# Side-chain replacements in a nanobody against a Coriobacteriia acyltransferase

The target is an acyltransferase from Coriobacteriia, or possibly one domain of it: MENISVGNDVSFGPDTRIWTTGAEVIIGNDVMFGPHITLISGDHRTDVKDKPMRAVRPTEKLPSNDQDIVVGNDVWIGANVTILKGVHIPDGTVIAAGALVVRSPYEENCIWGGVPARLIGRRFDD

The starting binder is a nanobody (VHH) of 113 residues: DVQLQASGGGSVQAGGSLRLSCVASQNITDFLSLGWYRQVPGSQRERVALIFWRSAFYAGSVEGRFTISRDNAKNSIYLQMNNLKPEDSAVYYCRATSDANYWGQGTQVTVSS

Here is the predicted structure of the unmutated complex.
Amino acid sequence: MENISVGNDVSFGPDTRIWTTGAEVIIGNDVMFGPHITLISGDHRTDVKDKPMRAVRPTEKLPSNDQDIVVGNDVWIGANVTILKGVHIPDGTVIAAGALVVRSPYEENCIWGGVPARLIGRRFDD
Amino acid sequence: DVQLQASGGGSVQAGGSLRLSCVASQNITDFLSLGWYRQVPGSQRERVALIFWRSAFYAGSVEGRFTISRDNAKNSIYLQMNNLKPEDSAVYYCRATSDANYWGQGTQVTVSS
Repeated sequence: MENISVGNDVSFGPDTRIWTTGAEVIIGNDVMFGPHITLISGDHRTDVKDKPMRAVRPTEKLPSNDQDIVVGNDVWIGANVTILKGVHIPDGTVIAAGALVVRSPYEENCIWGGVPARLIGRRFDD
Repeated sequence: DVQLQASGGGSVQAGGSLRLSCVASQNITDFLSLGWYRQVPGSQRERVALIFWRSAFYAGSVEGRFTISRDNAKNSIYLQMNNLKPEDSAVYYCRATSDANYWGQGTQVTVSS
């Protein structure tokens, strides 16, 4: 809640979930979110042998466990998309419905989809 | 491996300006994002400004007063800080992000009323 920044002309579909634990979620301008979107800017350690994962305290997190999510400008995020920690969405991106975005797209104005998401098209014929 | 050298801090009266610089040891076009953060003792480090591709993102408290920029030829990132207020006093850190976050050493900014 307090680690979320939202730009201008942003629309959220119903049932949007934004979970920030130790990092920010930054959303630019002219962004459309479809329904049932999930943004999760953190996770937990899975590499501690001496105790259950739930017993690892937040102060024991690695720096990589909480990383910012950044959504650029002129972005369309389709229904039921999940975006995970550290992902930066370039300007002009379309994320197809149902995609799981675990790594940052590396090119503007492209269409990404799938589980895990990968490049599936381009918006323009440049 | 990645070295970031920040400079340009100092003392200034309220309403004044400062320009922070950060020089990277490698080509800054290799990074996903570049930014400036600040920290007051006893508080968490907070984002001041971030560049990602052609877009800049600012904390609400500095928007309209601060400008982040980059010069790829000089491997440098800048923060132009105008109309400074006492609440801007902090240690400022530059950050470059790729497979990990890389931090510069801090530079102190002190704004007196």

The site lies mostly on target loops, with a few strand residues. It offers nonpolar surface at I26, V70, I89 and P90, the rings of H88 and Y106, and acidic groups at E24, D68, D91 and E108. The nanobody meets it with all three complementarity-determining regions (CDRs) and with framework residues Y37 and R47. Numbering runs sequentially along each chain and follows no antibody scheme.

All structures and changes in binding here come from computation, not measurement. Each design makes one replacement in the baseline, the best binder up to that point, which at first is the starting nanobody.

## CDR1 and CDR2 against the target loops

The first design makes the replacement W53→G in CDR2, where the tryptophan lies against target Y106, E107 and E108. If you make this change, predicted binding goes down. The variant cannot be placed reliably on the target, so its contacts are unknown. Glycine removes the whole side chain and frees the backbone, which probably costs both packing and loop order.

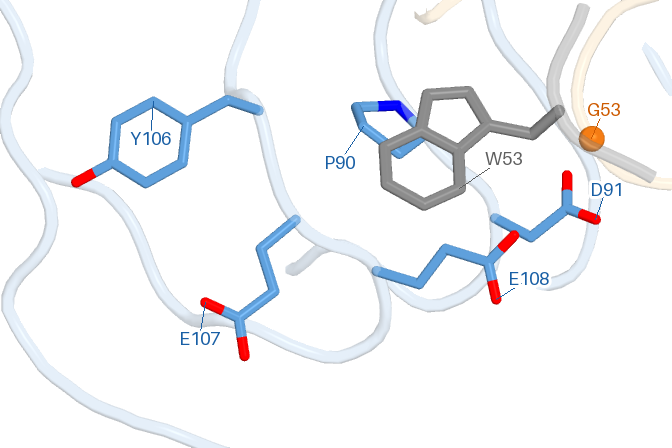
W53→G, with the old side chain in gray, the new residue in orange, and target P90, D91, Y106, E107 and E108 in blue. The close-ups each come from a single predicted structure, whose polar contacts are dashed; the description keeps to bonds found in a majority of the models.

In CDR1, S33→H replaces a serine that hydrogen-bonds to target H88. This variant should bind less tightly than the baseline. Its position on the target is uncertain. Histidine can also form hydrogen bonds, but its ring may be too large to do so where a small hydroxyl fits.

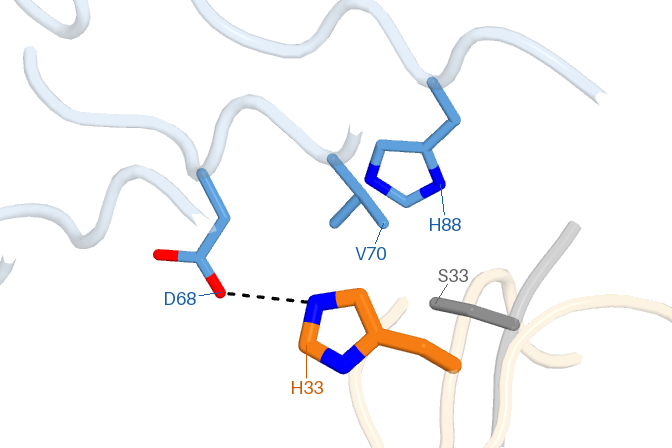
S33→H beside target D68, V70 and H88.

Next door, L32→S alters a leucine that rests on target H88 and S104. According to the structural model, the replacement decreases binding. No dependable contacts emerge, but a short, polar serine is unlikely to cover the target's histidine ring as leucine does.

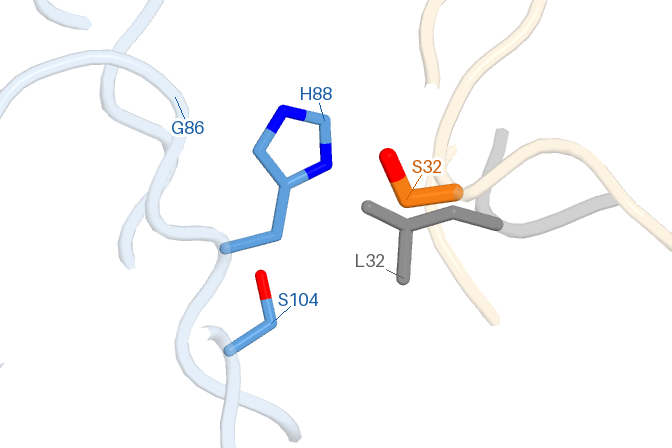
L32→S with target G86, H88 and S104.

## CDR3 and target D68

Binder R95 forms a salt bridge with target D68, and R95→S exchanges it for a small, neutral residue. Applied to the baseline, this is predicted to disfavor binding. The modelled complex is too uncertain to inspect, although serine plainly lacks the charge and reach of arginine. Loss of the ion pair is the likely cost.

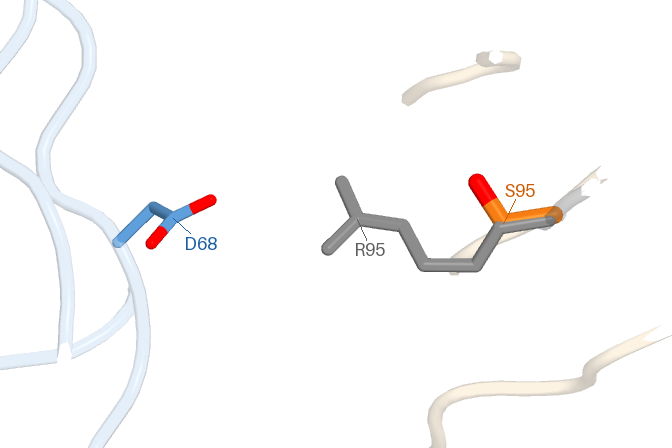
R95→S near target D68, with the variant laid onto the baseline's pose.

## The surface around target V70, H88 and P90

The replacement L50→N changes a CDR2 leucine that sits against V70 on a target strand. Binding is expected to be impaired. The model gives no clear arrangement for this variant. Asparagine is close to leucine in size, so polarity is the more plausible cause: an amide buried against valine gives up water without gaining a hydrogen-bond partner.

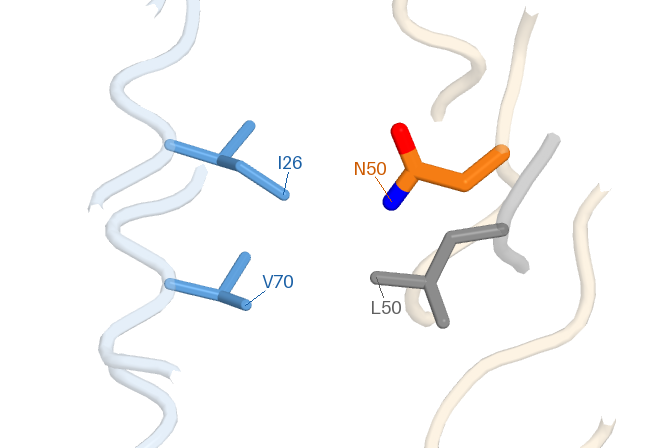
L50→N facing target I26 and V70.

Binder F52 lays its ring against target H88, I89 and P90. With F52→I, the nanobody ends up binding worse in the prediction, and how it sits on the target is unresolved. Isoleucine is still hydrophobic, which points to shape. It branches at the β-carbon, next to the backbone, and may put bulk where there is little room.

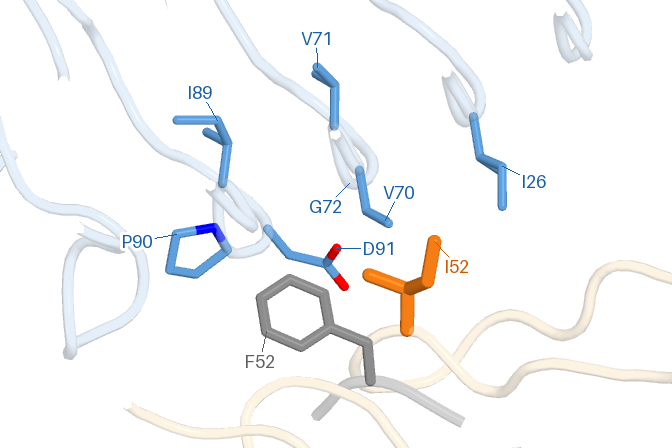
F52→I among target I26, V70, G72, I89, P90 and D91.

The replacement S33→T adds a methyl group to the serine that bonds to target H88, while keeping a hydroxyl. If you make it, computed binding goes down. There is no trustworthy structure to show whether the hydrogen bond survives. Taken with the histidine design, the result suggests that added bulk crowds this position or misaligns the bond.

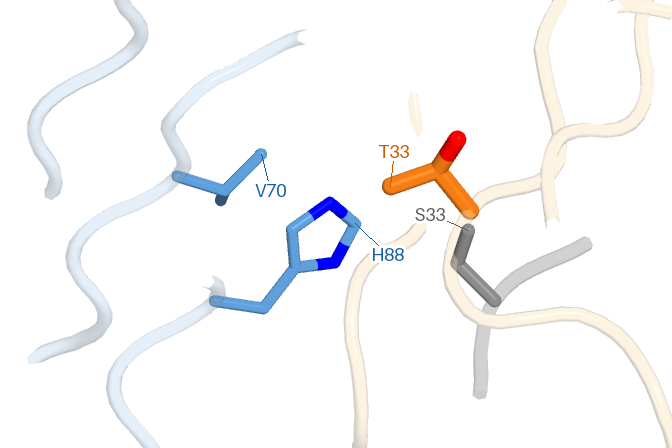
S33→T next to target V70 and H88.

With the starting nanobody still the baseline, W53→L puts a smaller, aliphatic side chain in place of the indole lying along target Y106, E107 and E108. This variant should bind far more tightly, and it becomes the baseline. The leucine contacts target P90 instead. It may let CDR2 settle against the nonpolar proline ring while supplying packing that glycine cannot.

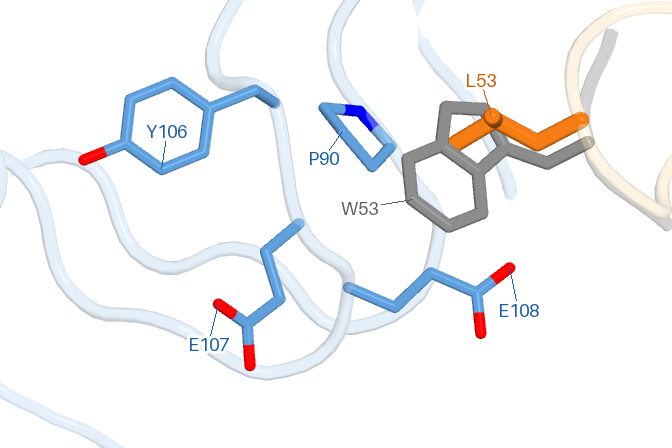
W53→L with target P90, Y106, E107 and E108.

## CDR2 near target I26 and CDR3 near target Q67

In the baseline carrying L53, binder F57 covers target I26, G28, V70 and G72, and F57→Y adds a hydroxyl to the tip of its ring. According to the model, this greatly decreases binding. The new contacts cannot be assigned. Glycines let a ring approach the target backbone closely, so there may be neither room nor a suitable partner for the hydroxyl.

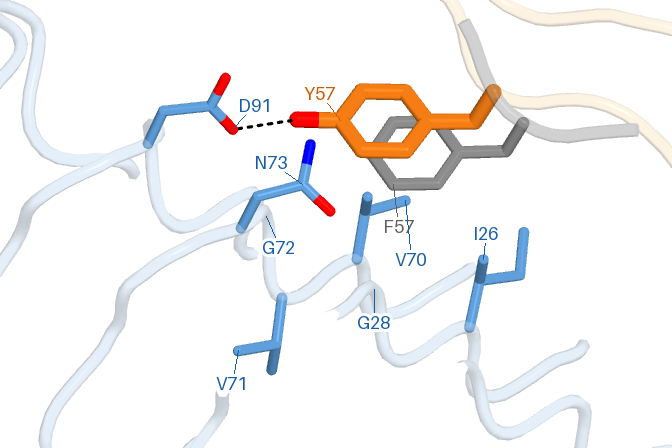
F57→Y against target I26, G28, V70, G72 and N73.

In CDR3, A100→Y enlarges an alanine that only grazes target Q67. Applied to the baseline, the replacement is predicted to be about neutral for binding. The tyrosine reaches target P63, but this contact is probably too peripheral to add much. A new contact need not bring a gain, and the baseline keeps A100.

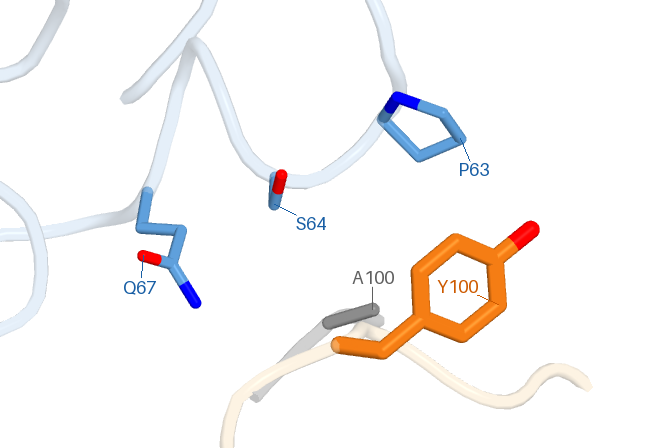
A100→Y near target P63, S64 and Q67.

## Packing around target H88 and P90

The replacement F52→L exchanges the ring that touches target H88, I89 and P90 for a smaller hydrophobic group. Predicted binding is greatly improved, and the baseline now carries both L52 and L53.

L52 retains target H88 and P90 and contacts V70 in place of I89. Elsewhere, binder L53 gains target E108 and binder T97 gains target H88, while binder F57 leaves target V70 and binder D99 loses a backbone hydrogen bond to target Q67. The benefit may therefore come from a small resettling of the whole interface. Leucine branches one carbon farther out than isoleucine, as phenylalanine does, which could explain why the isomers differ. The comparison is imperfect, however, because the isoleucine design still has W53.

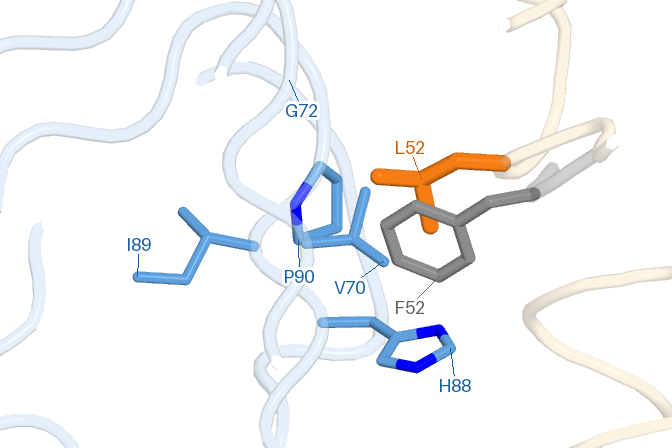
F52→L among target V70, G72, H88, I89 and P90.

Binder L32 now lies against target H88 and Y106, and L32→G removes its side chain. The nanobody ends up binding far worse in the prediction, with no well-defined placement. Serine and glycine both fall short here, suggesting that the target's two rings need a substantial nonpolar partner.

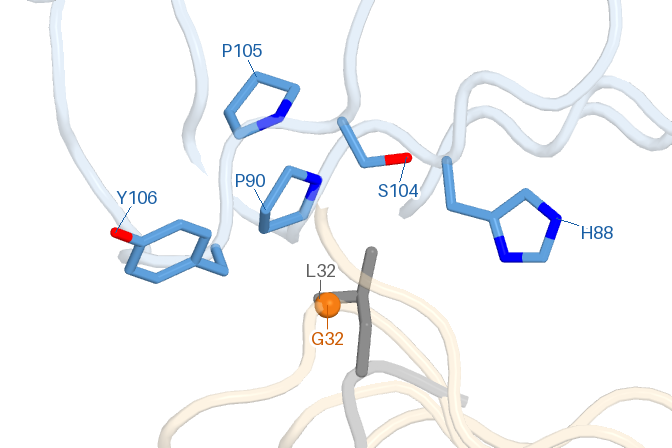
L32→G with target H88, P90, S104, P105 and Y106.

The replacement S33→W puts the largest side chain where serine still hydrogen-bonds to target H88. If you make it, binding is expected to drop steeply. The bound geometry is undetermined, but crowding is a reasonable inference: histidine, threonine and tryptophan differ in chemistry, and all are larger than serine.

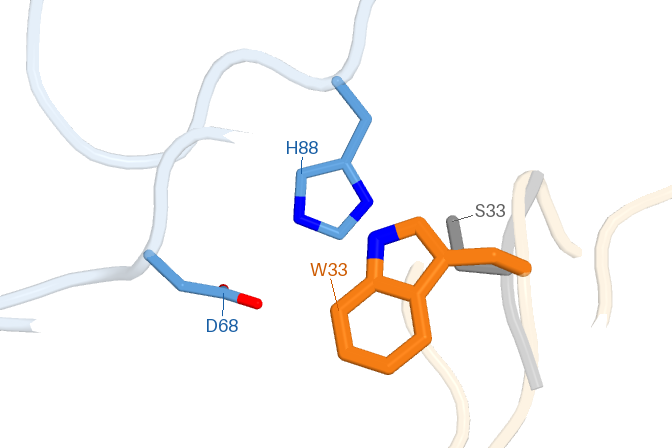
S33→W near target D68 and H88, with the variant superimposed on the baseline's pose.

Binder L53 touches target P90 and E108, and L53→H offers them a polar ring. This variant should bind far less tightly than the baseline. Histidine touches the same two residues, while binder F57 loses its contact with target G72. That small difference hardly explains so large an effect. One possibility is that histidine pays more than leucine to shed water against proline.

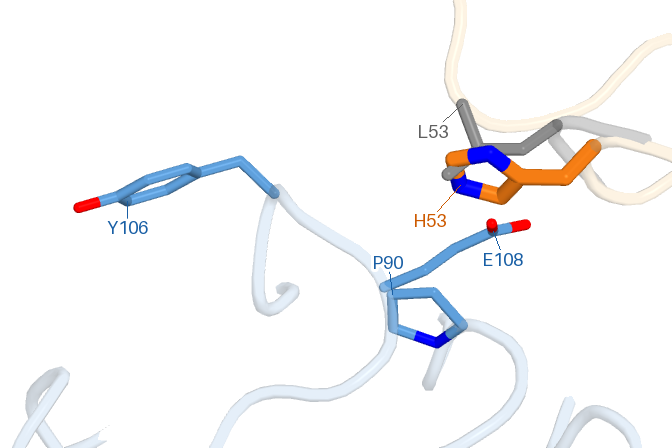
L53→H beside target P90, Y106 and E108.

## The polar contact with target N73 and D91

In the baseline, S55 of CDR2 hydrogen-bonds to target N73 and D91. The replacement S55→V makes this residue branched and nonpolar. According to the model, it sharply decreases binding, and no reliable complex results. The valine side chain can form neither bond and would probably keep water from the target's polar groups.

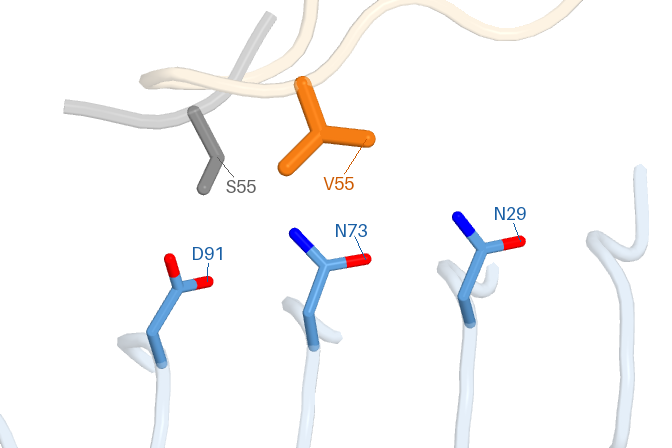
S55→V facing target N29, N73 and D91.

The replacement S55→G removes the same hydroxyl from beside target N73 and D91 without adding bulk. Applied to the baseline, it is predicted to disfavor binding strongly. The contacts are again uncertain. Since glycine cannot crowd the site, the hydrogen bonds themselves seem to matter, although a looser backbone may contribute.

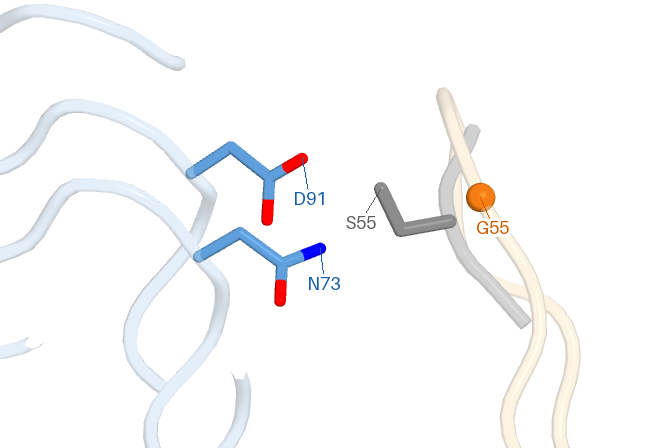
S55→G with target N73 and D91, the variant overlaid on the baseline's pose.

With S55→K, a long, positively charged side chain replaces the serine bonded to target N73 and the acidic D91. Computed binding is severely impaired. No convincing structure supports a new salt bridge, and lysine probably overshoots partners that serine reaches directly. Valine, glycine and lysine together point to a need for a short hydrogen-bonding group.

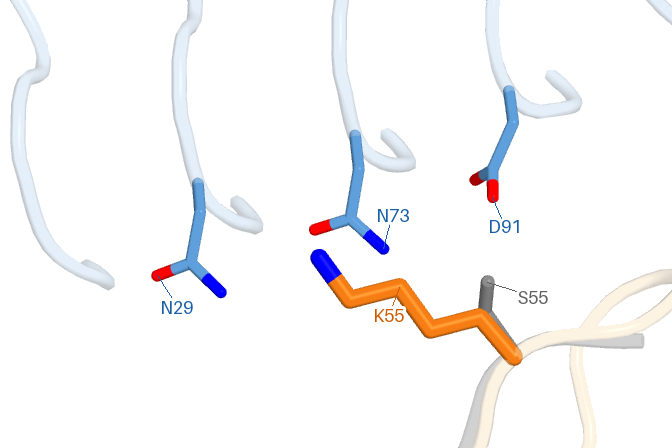
S55→K near target N29, N73 and D91, with the variant laid onto the baseline's pose.

## CDR2 between target V70 and P90

The replacement L52→R introduces a charge where leucine meets target V70, H88 and P90. The nanobody ends up with far worse predicted binding, and the model cannot locate it with any certainty. Although the wider site is acidic, this patch is largely nonpolar and probably accommodates neither the length nor the charge of arginine.

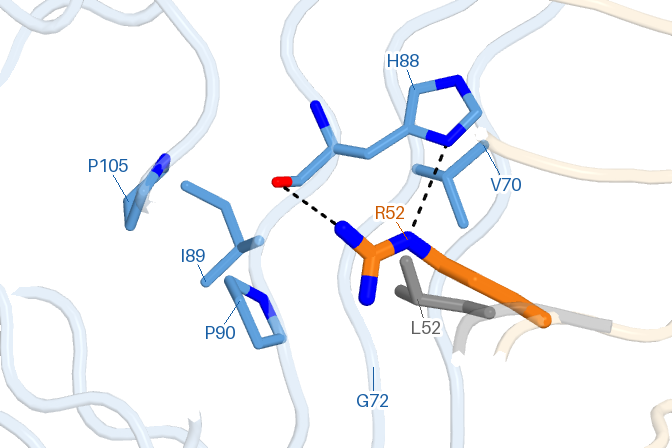
L52→R among target V70, G72, H88, I89, P90 and P105.

## The whole interface

The best design overall carries W53→L and F52→L and is predicted to bind far better than the starting nanobody, through a confidently modelled interface.

Its sequence is: DVQLQASGGGSVQAGGSLRLSCVASQNITDFLSLGWYRQVPGSQRERVALILLRSAFYAGSVEGRFTISRDNAKNSIYLQMNNLKPEDSAVYYCRATSDANYWGQGTQVTVSS

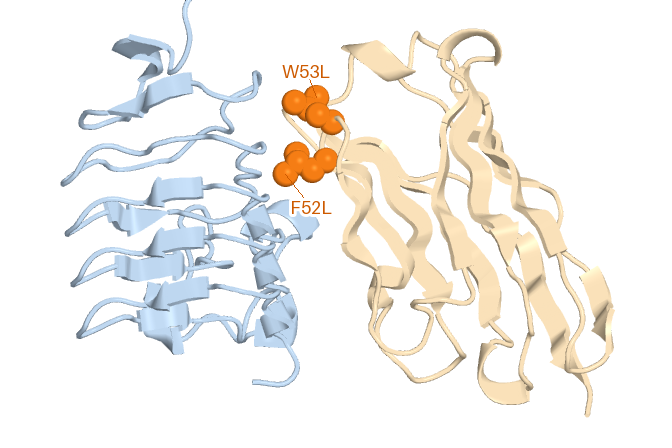
The final complex, with the target in pale blue, the binder in pale orange, and the changed side chains L52 and L53 as orange spheres.

Against this target, the predictions favor medium-sized hydrophobic side chains over the surface formed by its V70, H88, P90 and Y106. Leucines at binder positions 32, 50, 52 and 53 supply them, with the large predicted gains coming at 52 and 53. Binder position 57 favors phenylalanine over tyrosine against target I26, G28, G72 and N73.

Beside this packing, the predictions favor small hydroxyl groups: binder S33 for target H88, and binder S55 for target N73 and D91. Binder R95 pairs with target D68 and appears worth keeping. Binder R47 and R54 form further salt bridges, to target E24 and E108 respectively, and binder T97 rests on target H88, but no design tests these contacts separately.

The changes to avoid in the binder, as modelled, are shrinking 32, enlarging 33, losing the hydroxyl at 55 or the charge at 95, and putting polar or charged groups at 50, 52, 53 or 57. Glycine at 53 and isoleucine at 52 are also disfavored, at least in the starting nanobody. Chemical similarity is a weak guide at this site, where a single added methyl or hydroxyl can lower predicted binding.